The target is the GNAT family acetyltransferase YjcF from Gammaproteobacteria.

Target sequence: MEISIGKSPELIEKAQAIRYQVFTVEQSIPNELDFDGLDIVAEHVLVKETNQAVATARLVINADGSSVMARVAVLEVYRGRGIAPLSLIS

Starting nanobody, numbered sequentially along the chain: EVQLQASGGGLVQAGGSLRLSCAASGRTPGIWSTAWFRQAPGKEREFVTAIDIVSDTLSYTDSVKGRFTISRDNAKNTVYLEMNSLKPEDTAVYYCATTRTYPPGGGYDESDYDYWGQGTQVTVSS

Predicted starting complex, target first:
Amino acid sequence: MEISIGKSPELIEKAQAIRYQVFTVEQSIPNELDFDGLDIVAEHVLVKETNQAVATARLVINADGSSVMARVAVLEVYRGRGIAPLSLIS
Amino acid sequence: EVQLQASGGGLVQAGGSLRLSCAASGRTPGIWSTAWFRQAPGKEREFVTAIDIVSDTLSYTDSVKGRFTISRDNAKNTVYLEMNSLKPEDTAVYYCATTRTYPPGGGYDESDYDYWGQGTQVTVSS
């Protein structure tokens, strides 16, 4: 299992694809609620299992220095397979 | 909405090479896969190759393995198809297509792809 954290266009693109599948396709959340314009300024967590990206989270640093993890999404087929908790990155 | 522009087709002799481009205009978040399909005269459109953006998995139909290479350039929002050792049987109109839906079961059915570009003609002469 690999964890990547960053702001690269590649990480953002993969994160957005996983979120679209989980939030929009599975949960019927409108695009406008998921894609709010903050992706380009946030840190993105990407979890890989055997070179397959399977989960993501978005980390935003607030003005007071605190961090908020949101947009946590795990692909359905990988849920409950012992993927490391995303909390390890905070 | 994503708009796709396929280009780079042409006339080439057997054994030759071509590079096709599939440029996407606008940025639509959530693209999962980009694929190339082709339709030869008198035949149904068939899958050629795909790149899964999330897994970085490359898939090829058997008849093109070792000859064709799919790649992408994220900065240009463009997917490429490098075609080498071309054969007359590769003559077709080539289409690029994208989907935002996770492809189920590993199949690459054209019905799984939501957005299609106009085709570009590839003609391989003997």
């Amino acid at each position: 299992m690999e964890i990547s954290i960053g702001k690269s266009p590649e990480l953002i693109e993969k994160a957005q694809a996983i979120r679209y599948q989980v939030f929009t396709v599975e949960q019927s959340i409108p695009n406008e609620l998921d894609f709010d314009g903050l992706d380009i300024v946030a840190e993105h967590v990407l979890v890989k299992e055997t070179n397959q990206a399977v989960a993501t989270a978005r980390l935003v640093i607030n003005a007071d220095g605190s961090s908020v993890m949101a947009r946590v999404a795990v692909l359905e087929v990988y849920r409950g397979r012992g993927i490391a908790p995303l909390s390890l990155i905070s | 909405e994503v708009q796709l522009q396929a280009s780079g087709g042409g006339l080439v002799q057997a054994g030759g090479s071509l590079r096709l481009s599939c440029a996407a205009s606008g940025r639509t978040p959530g693209i999962w896969s980009t694929a190339w399909f082709r339709q030869a005269p008198g035949k149904e459109r068939e899958f050629v190759t795909a790149i899964d953006i999330v897994s970085d998995t490359l898939s090829y139909t058997d008849s093109v393995k070792g000859r064709f290479t799919i790649s992408r350039d994220n900065a240009k929002n463009t997917v490429y198809l490098e075609m080498n050792s071309l054969k007359p049987e590769d003559t077709a109109v080539y289409y690029c297509a994208t989907t935002r839906t996770y492809p189920p079961g590993g199949g690459y059915d054209e019905s799984d792809y939501d957005y299609w570009g106009q085709g570009t003609q590839v003609t391989v002469s003997s």

All structures and binding outcomes here are computed predictions, not measurements.

## Trial 1

The nanobody's tryptophan 32 and isoleucine 53 both change to phenylalanine, and glycine 105 to aspartate. Predicted binding is weaker. In the starting design, Trp32 rests on target Ala17, Ile18 and Leu75, Ile53 meets target Glu13, and Gly105 has no lasting contact. The variant cannot be placed reliably, so the cause is unresolved, and the starting design remains the current lead.

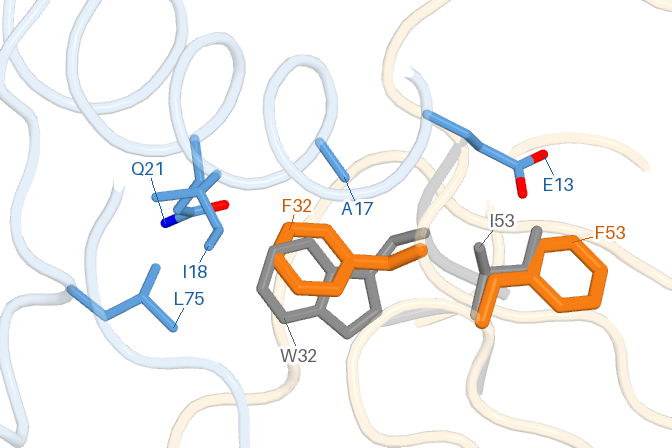
Tryptophan 32 and isoleucine 53 to phenylalanine near target Glu13, Ala17 and Ile18, with old side chains gray, new ones orange and target residues blue. Here and below, any dashes link polar atoms that lie close in one sampled model; the description keeps to bonds found in a majority of the models.

## Trial 2

Mutating proline 29 to arginine, glycine 30 to tyrosine and aspartate 56 to serine is predicted to be strongly deleterious. No dependable binding arrangement emerges. The mutations remove the proline ring that lies against target Gln16 and Phe35, and the carboxylate that pairs with target Lys14. Either loss could contribute.

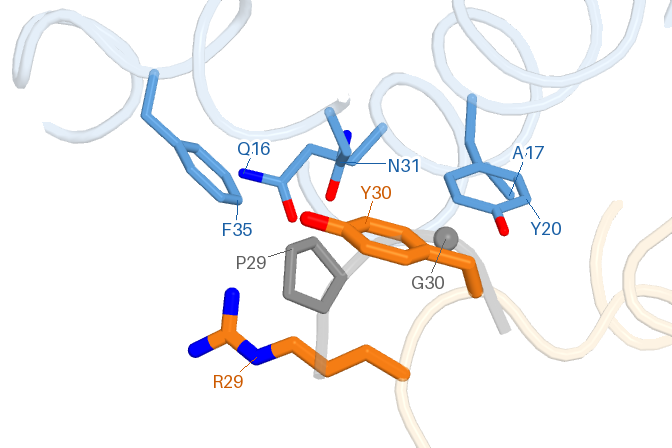
Glycine 30 to tyrosine and proline 29 to arginine, with target Gln16, Tyr20 and Phe35.

## Trial 3

Valine 54 changes to phenylalanine, threonine 101 to arginine and aspartate 109 to arginine. The variant outperforms the starting design in silico and becomes the current lead.

Where Val54 in CDR2 touches target Ile18 and Ala53, the larger Phe54 also reaches Ala17 and Leu75, apparently taking over these contacts from the binder's Trp32. Its backbone hydrogen-bonds to that of target Ala53. Nearby, binder Ile53 gains contact with target Lys14, Ser55 a backbone hydrogen bond to target Asn51, and Asp56 a salt bridge to target Lys48. Arg101 only grazes target Gln21 and Arg109 has no stable partner, so fuller coverage of the nonpolar patch is a plausible explanation, though not an isolated one.

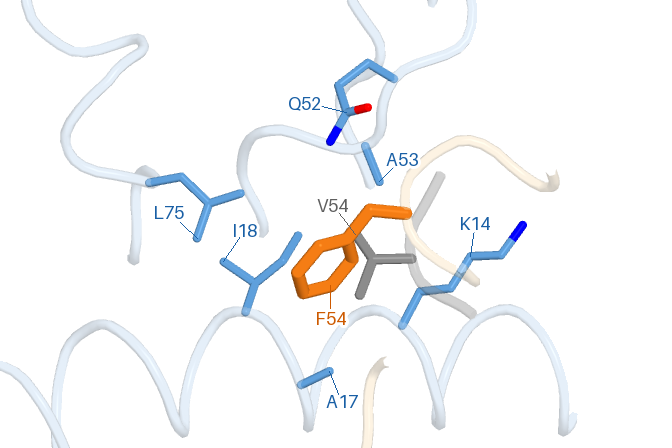
Valine 54 to phenylalanine, with target Ala17, Ile18, Ala53 and Leu75.

## Trial 4

With arginine 27 changed to lysine, aspartate 56 to glutamate and arginine 100 to serine, predicted binding is much weaker. The new contacts are uncertain. Glutamate keeps the charge that suits target Lys14 and Lys48 but extends it farther, while serine is probably too short to replace Arg100 against target Tyr20.

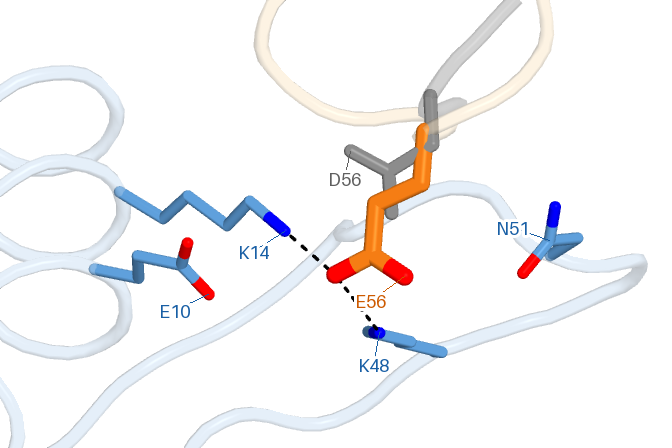
Aspartate 56 to glutamate, with target Glu10, Lys14 and Lys48.

## Trial 5

Isoleucine 53 goes to valine, phenylalanine 54 and serine 55 to isoleucine, and arginine 100 to lysine. The set is predicted to diminish binding sharply, and yields no credible placement. Three consecutive beta-branched residues might distort the CDR2 backbone, which in the current lead hydrogen-bonds to target Asn51 and Ala53.

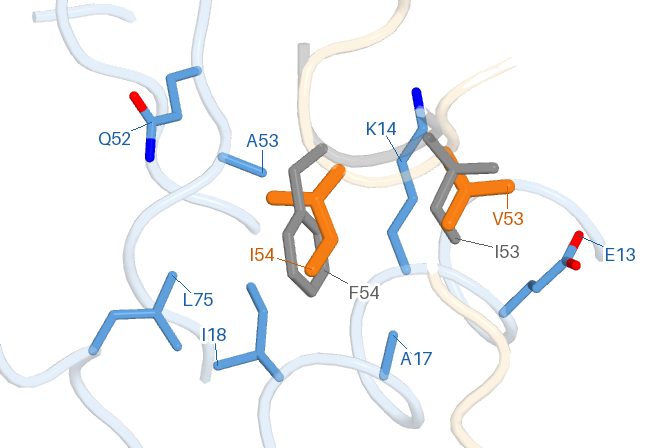
Phenylalanine 54 to isoleucine and isoleucine 53 to valine, with target Glu13, Ile18 and Ala53.

## Trial 6

This trial mutates proline 29 to asparagine, tryptophan 32 to valine and isoleucine 53 to alanine. It underperforms badly in silico, with no settled orientation. Trp32 only brushes the target in the current lead, but Pro29 sits on target Gln16 and Phe35, and Ile53 on target Glu13 and Lys14. Shedding nonpolar surface at all three positions may be too costly.

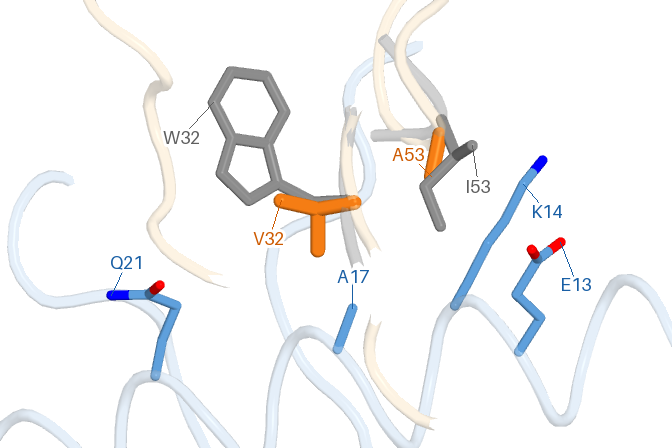
Isoleucine 53 to alanine and tryptophan 32 to valine, overlaid on the current lead's pose near target Glu13, Lys14 and Ala17.

## Trial 7

Changing isoleucine 31 to valine, phenylalanine 54 to histidine and arginine 101 to tyrosine is predicted to be highly deleterious. The complex is too uncertain to read. Ile31 and Arg101 make only marginal contact beforehand, so suspicion falls on the more polar histidine facing target Ile18 and Leu75.

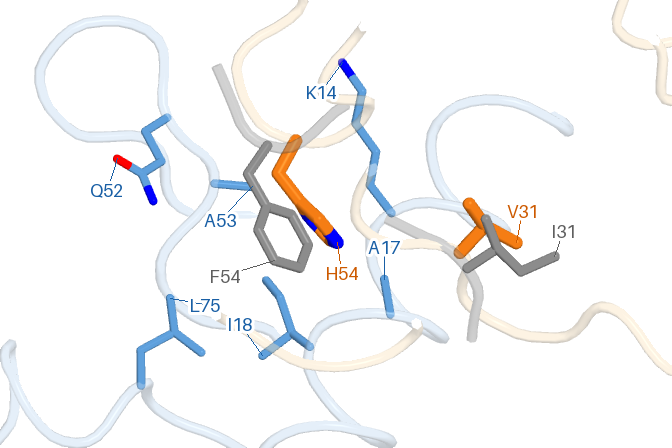
Phenylalanine 54 to histidine and isoleucine 31 to valine, with target Ala17, Ile18 and Leu75.

## Trial 8

Tryptophan 32 changes to phenylalanine, while phenylalanine 54 reverts to valine and arginine 101 to threonine. Predicted binding is weaker than for the current lead. Phe32 settles onto target Ala17, but Val54 keeps only target Ile18 and Ala53. CDR2 loses its backbone hydrogen bonds to target Ala53 and Asn51 and its salt bridge to Lys48. A new backbone hydrogen bond from Ile53 to target Lys14, and contact between Asn74 and target Glu10, apparently do not compensate.

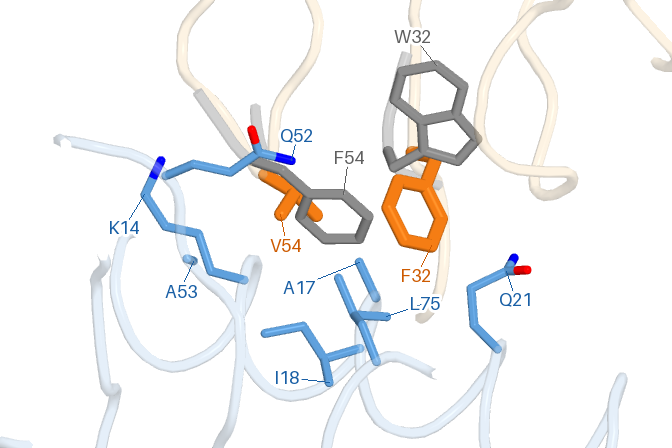
Phenylalanine 54 to valine and tryptophan 32 to phenylalanine, with target Ala17, Ile18 and Ala53.

## Trial 9

The mutations are proline 29 to alanine, phenylalanine 54 to isoleucine and tyrosine 102 to glutamate. Together they are predicted to diminish binding greatly. In the current lead, Tyr102 lies against target Gln21 and hydrogen-bonds to it and to target Gln52. Removing three interface rings at once may explain why no convincing complex forms in the model.

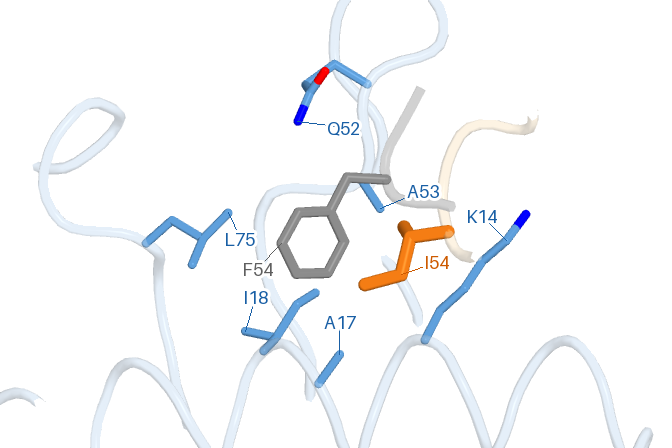
Phenylalanine 54 to isoleucine, overlaid on the current lead's pose near target Ile18, Ala53 and Leu75.

## Trial 10

Proline 29 goes to isoleucine, glycine 30 to valine, aspartate 56 to arginine and arginine 100 to histidine. Predicted binding is far weaker, and the binder's position is undetermined. Although Asp56 lies near the like-charged target Glu10, it pairs with target Lys14 and Lys48, which would be expected to repel an arginine.

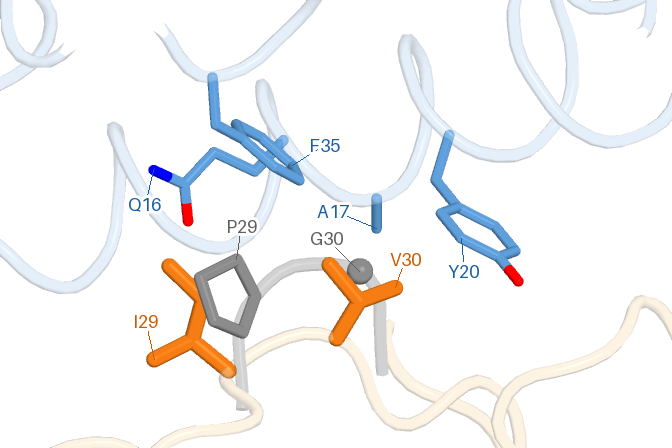
Glycine 30 to valine and proline 29 to isoleucine, with target Gln16, Tyr20 and Phe35.

## Trial 11

A variant taking arginine 27 to tryptophan, phenylalanine 54 to histidine and arginine 100 to lysine underperforms severely in silico. Its contacts cannot be assigned. Arg27 only skims target Asn31 beforehand, whereas Phe54 covers the nonpolar patch, for which histidine may again be too polar.

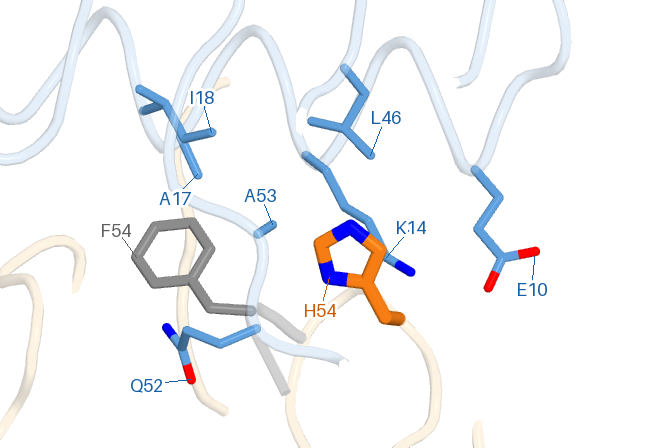
Phenylalanine 54 to histidine, overlaid on the current lead's pose near target Lys14, Ile18 and Leu46.

## Trial 12

Phenylalanine 54 changes to threonine, serine 55 to histidine and arginine 100 to tryptophan. The combination is predicted to be very deleterious and gives no trustworthy geometry. Threonine would bring a hydroxyl toward target Ile18, and the new rings might crowd target Asn51 and Tyr20.

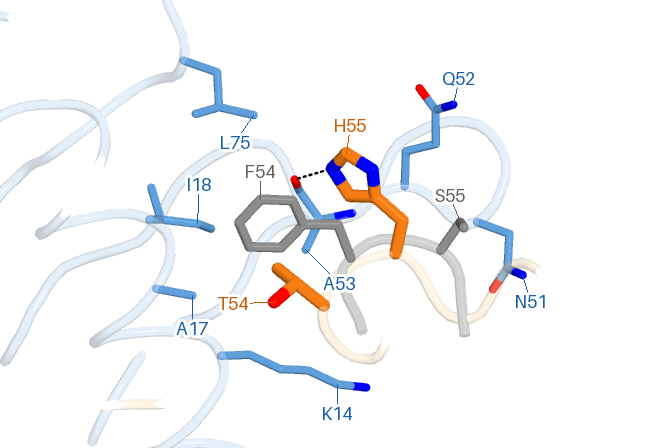
Phenylalanine 54 to threonine and serine 55 to histidine, with target Ile18, Asn51 and Ala53.

## Trial 13

Mutating arginine 27 to glycine, isoleucine 31 to leucine and arginine 101 to methionine makes predicted binding much weaker. Positions 27 and 31 lose their faint contacts, and Met101 just grazes target Gln21 and Val25, which hardly explains so large a drop.

The effect may be indirect, because the nanobody shifts. Trp32 gains target Ala17 and Tyr20, and Ile53 a backbone hydrogen bond to target Lys14. However, Pro29 leaves target Phe35, Phe54 stops packing against target Ala53, and Ser55 loses its bond to target Asn51.

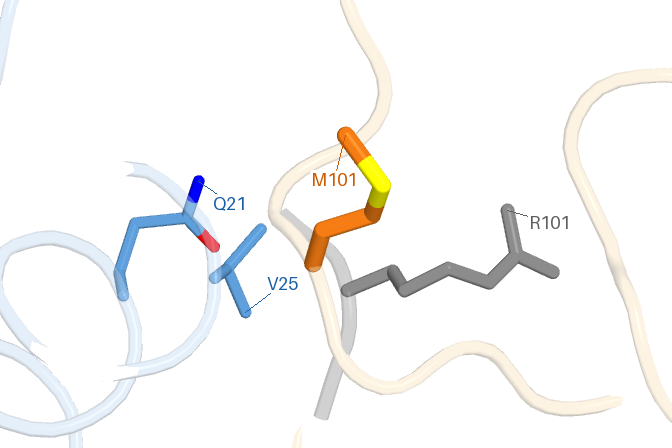
Arginine 101 to methionine, with target Gln21 and Val25.

## Trial 14

Here arginine 27 goes to threonine, isoleucine 53 to asparagine and phenylalanine 54 to tyrosine. This is predicted to diminish binding steeply, leaving no clear binding mode. Both CDR2 mutations add polar groups where nonpolar side chains meet the target helix, and burying those groups could be unfavorable.

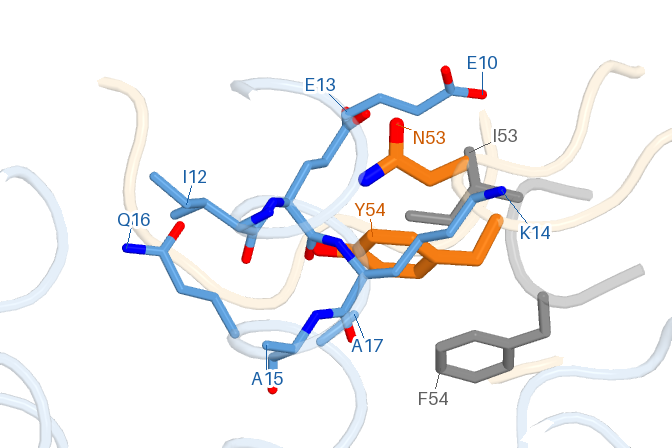
Phenylalanine 54 to tyrosine and isoleucine 53 to asparagine, overlaid on the current lead's pose near target Glu13, Lys14 and Ala17.

## Trial 15

Glycine 30 changes to alanine, phenylalanine 54 to valine and arginine 100 to lysine. The variant underperforms by a wide margin in silico and cannot be positioned reliably. Valine gives up the ring's reach to target Ala17 and Leu75, and a methyl group at binder position 30 probably offers little in return.

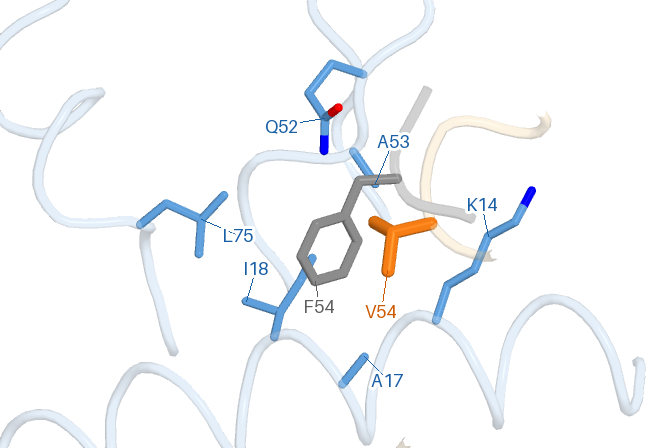
Phenylalanine 54 to valine, with target Ala17, Ile18 and Leu75.

## Trial 16

Taking proline 29 to phenylalanine, aspartate 56 to leucine and arginine 100 to tyrosine is predicted to be severely deleterious. The modelled interface is unreliable. Leucine cannot keep the salt bridges to target Lys14 and Lys48, and offering aromatic partners to target Phe35 and Tyr20 does not rescue the combination.

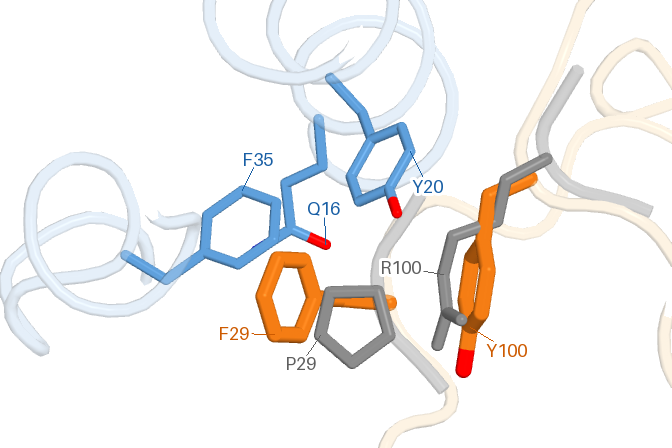
Proline 29 to phenylalanine and arginine 100 to tyrosine, overlaid on the current lead's pose near target Gln16, Tyr20 and Phe35.

## Trial 17

Arginine 27 goes to lysine, proline 29 to arginine, glycine 30 to methionine and phenylalanine 54 to threonine. Predicted binding is far weaker, with no well-defined complex. Replacing both proline and glycine may reshape CDR1 beside target Gln16 and Phe35, just as CDR2 loses its aromatic contact.

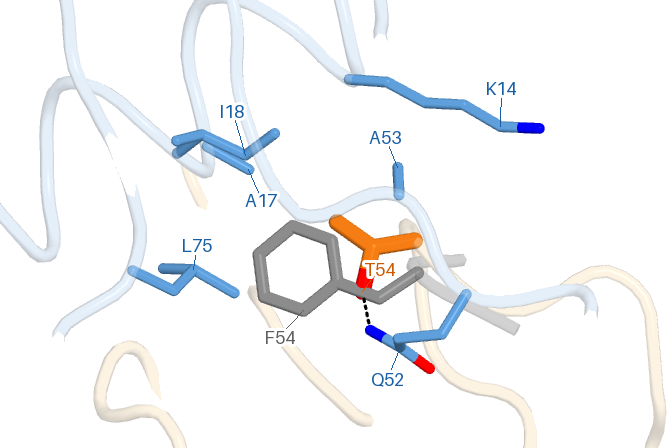
Phenylalanine 54 to threonine, with target Ile18, Ala53 and Leu75.

## Trial 18

Glycine 30 changes to glutamine, phenylalanine 54 to valine, arginine 100 to lysine and tyrosine 108 to leucine. The set is predicted to boost binding, and this variant becomes the current lead.

Where glycine only skims the surface, Gln30 lies against target Gln16, Ala17 and Tyr20 and hydrogen-bonds to target Asn31. The nanobody shifts, with Val54 meeting target Lys14, Ile18 and Ala53, and Trp32 returning to target Ala17, Ile18 and Leu75. Lys100 keeps the contact with target Tyr20. Meanwhile Pro29 leaves target Phe35, and Ile53 leaves target Glu13 and Lys14.

Trial 15 also carries Val54 and Lys100, so the difference lies in Gln30 and Leu108. Glutamine is the likelier cause, since neither residue at 108 steadily touches the target, but the two are not tested separately.

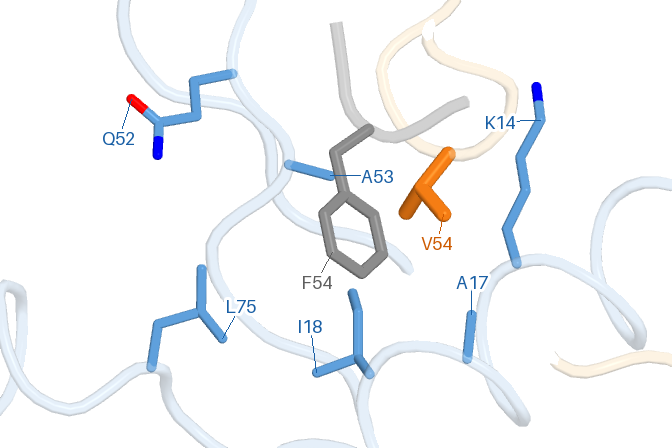
Phenylalanine 54 to valine, with target Lys14, Ile18 and Ala53.

## What the predictions favor

The best design comes from trial 18: EVQLQASGGGLVQAGGSLRLSCAASGRTPQIWSTAWFRQAPGKEREFVTAIDIVSDTLSYTDSVKGRFTISRDNAKNTVYLEMNSLKPEDTAVYYCATTKRYPPGGGLRESDYDYWGQGTQVTVSS

It differs from the start by Gln30, Lys100, Arg101, Leu108 and Arg109. Its predicted binding is far stronger than the starting design's, although the interface is modelled with only moderate confidence.

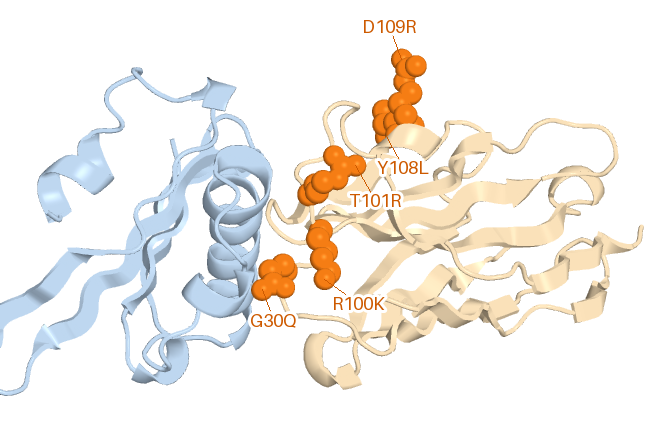
The final complex, with the target pale blue, the binder pale orange and side chains that differ from the start as orange spheres.

The predictions favor nonpolar cover over target Ala17, Ile18, Ala53 and Leu75, supplied by binder Phe54 or by Val54 together with Trp32. At binder position 30 they favor glutamine, long enough to lie along the target helix and polar enough to bond with target Asn31. Variants carrying alanine, valine, methionine or tyrosine there all fare poorly.

Around this core, charges are complementary: binder Asp56 pairs with target Lys14 and Lys48, and framework Arg72 with target Glu13. The binder's small, polar Ser55 and Thr57 hydrogen-bond along the target segment from Lys48 to Ala53. In CDR3, a long lysine or arginine at 100 rests on target Tyr20, Arg101 on target Val25, and the aromatic Tyr102 on target Gln21 and Leu75.

Because every trial combines mutations, the warnings are inferences. The predictions argue against polar side chains at binder position 54, replacing Asp56, putting short or aromatic residues at 100, and removing several packing side chains at once.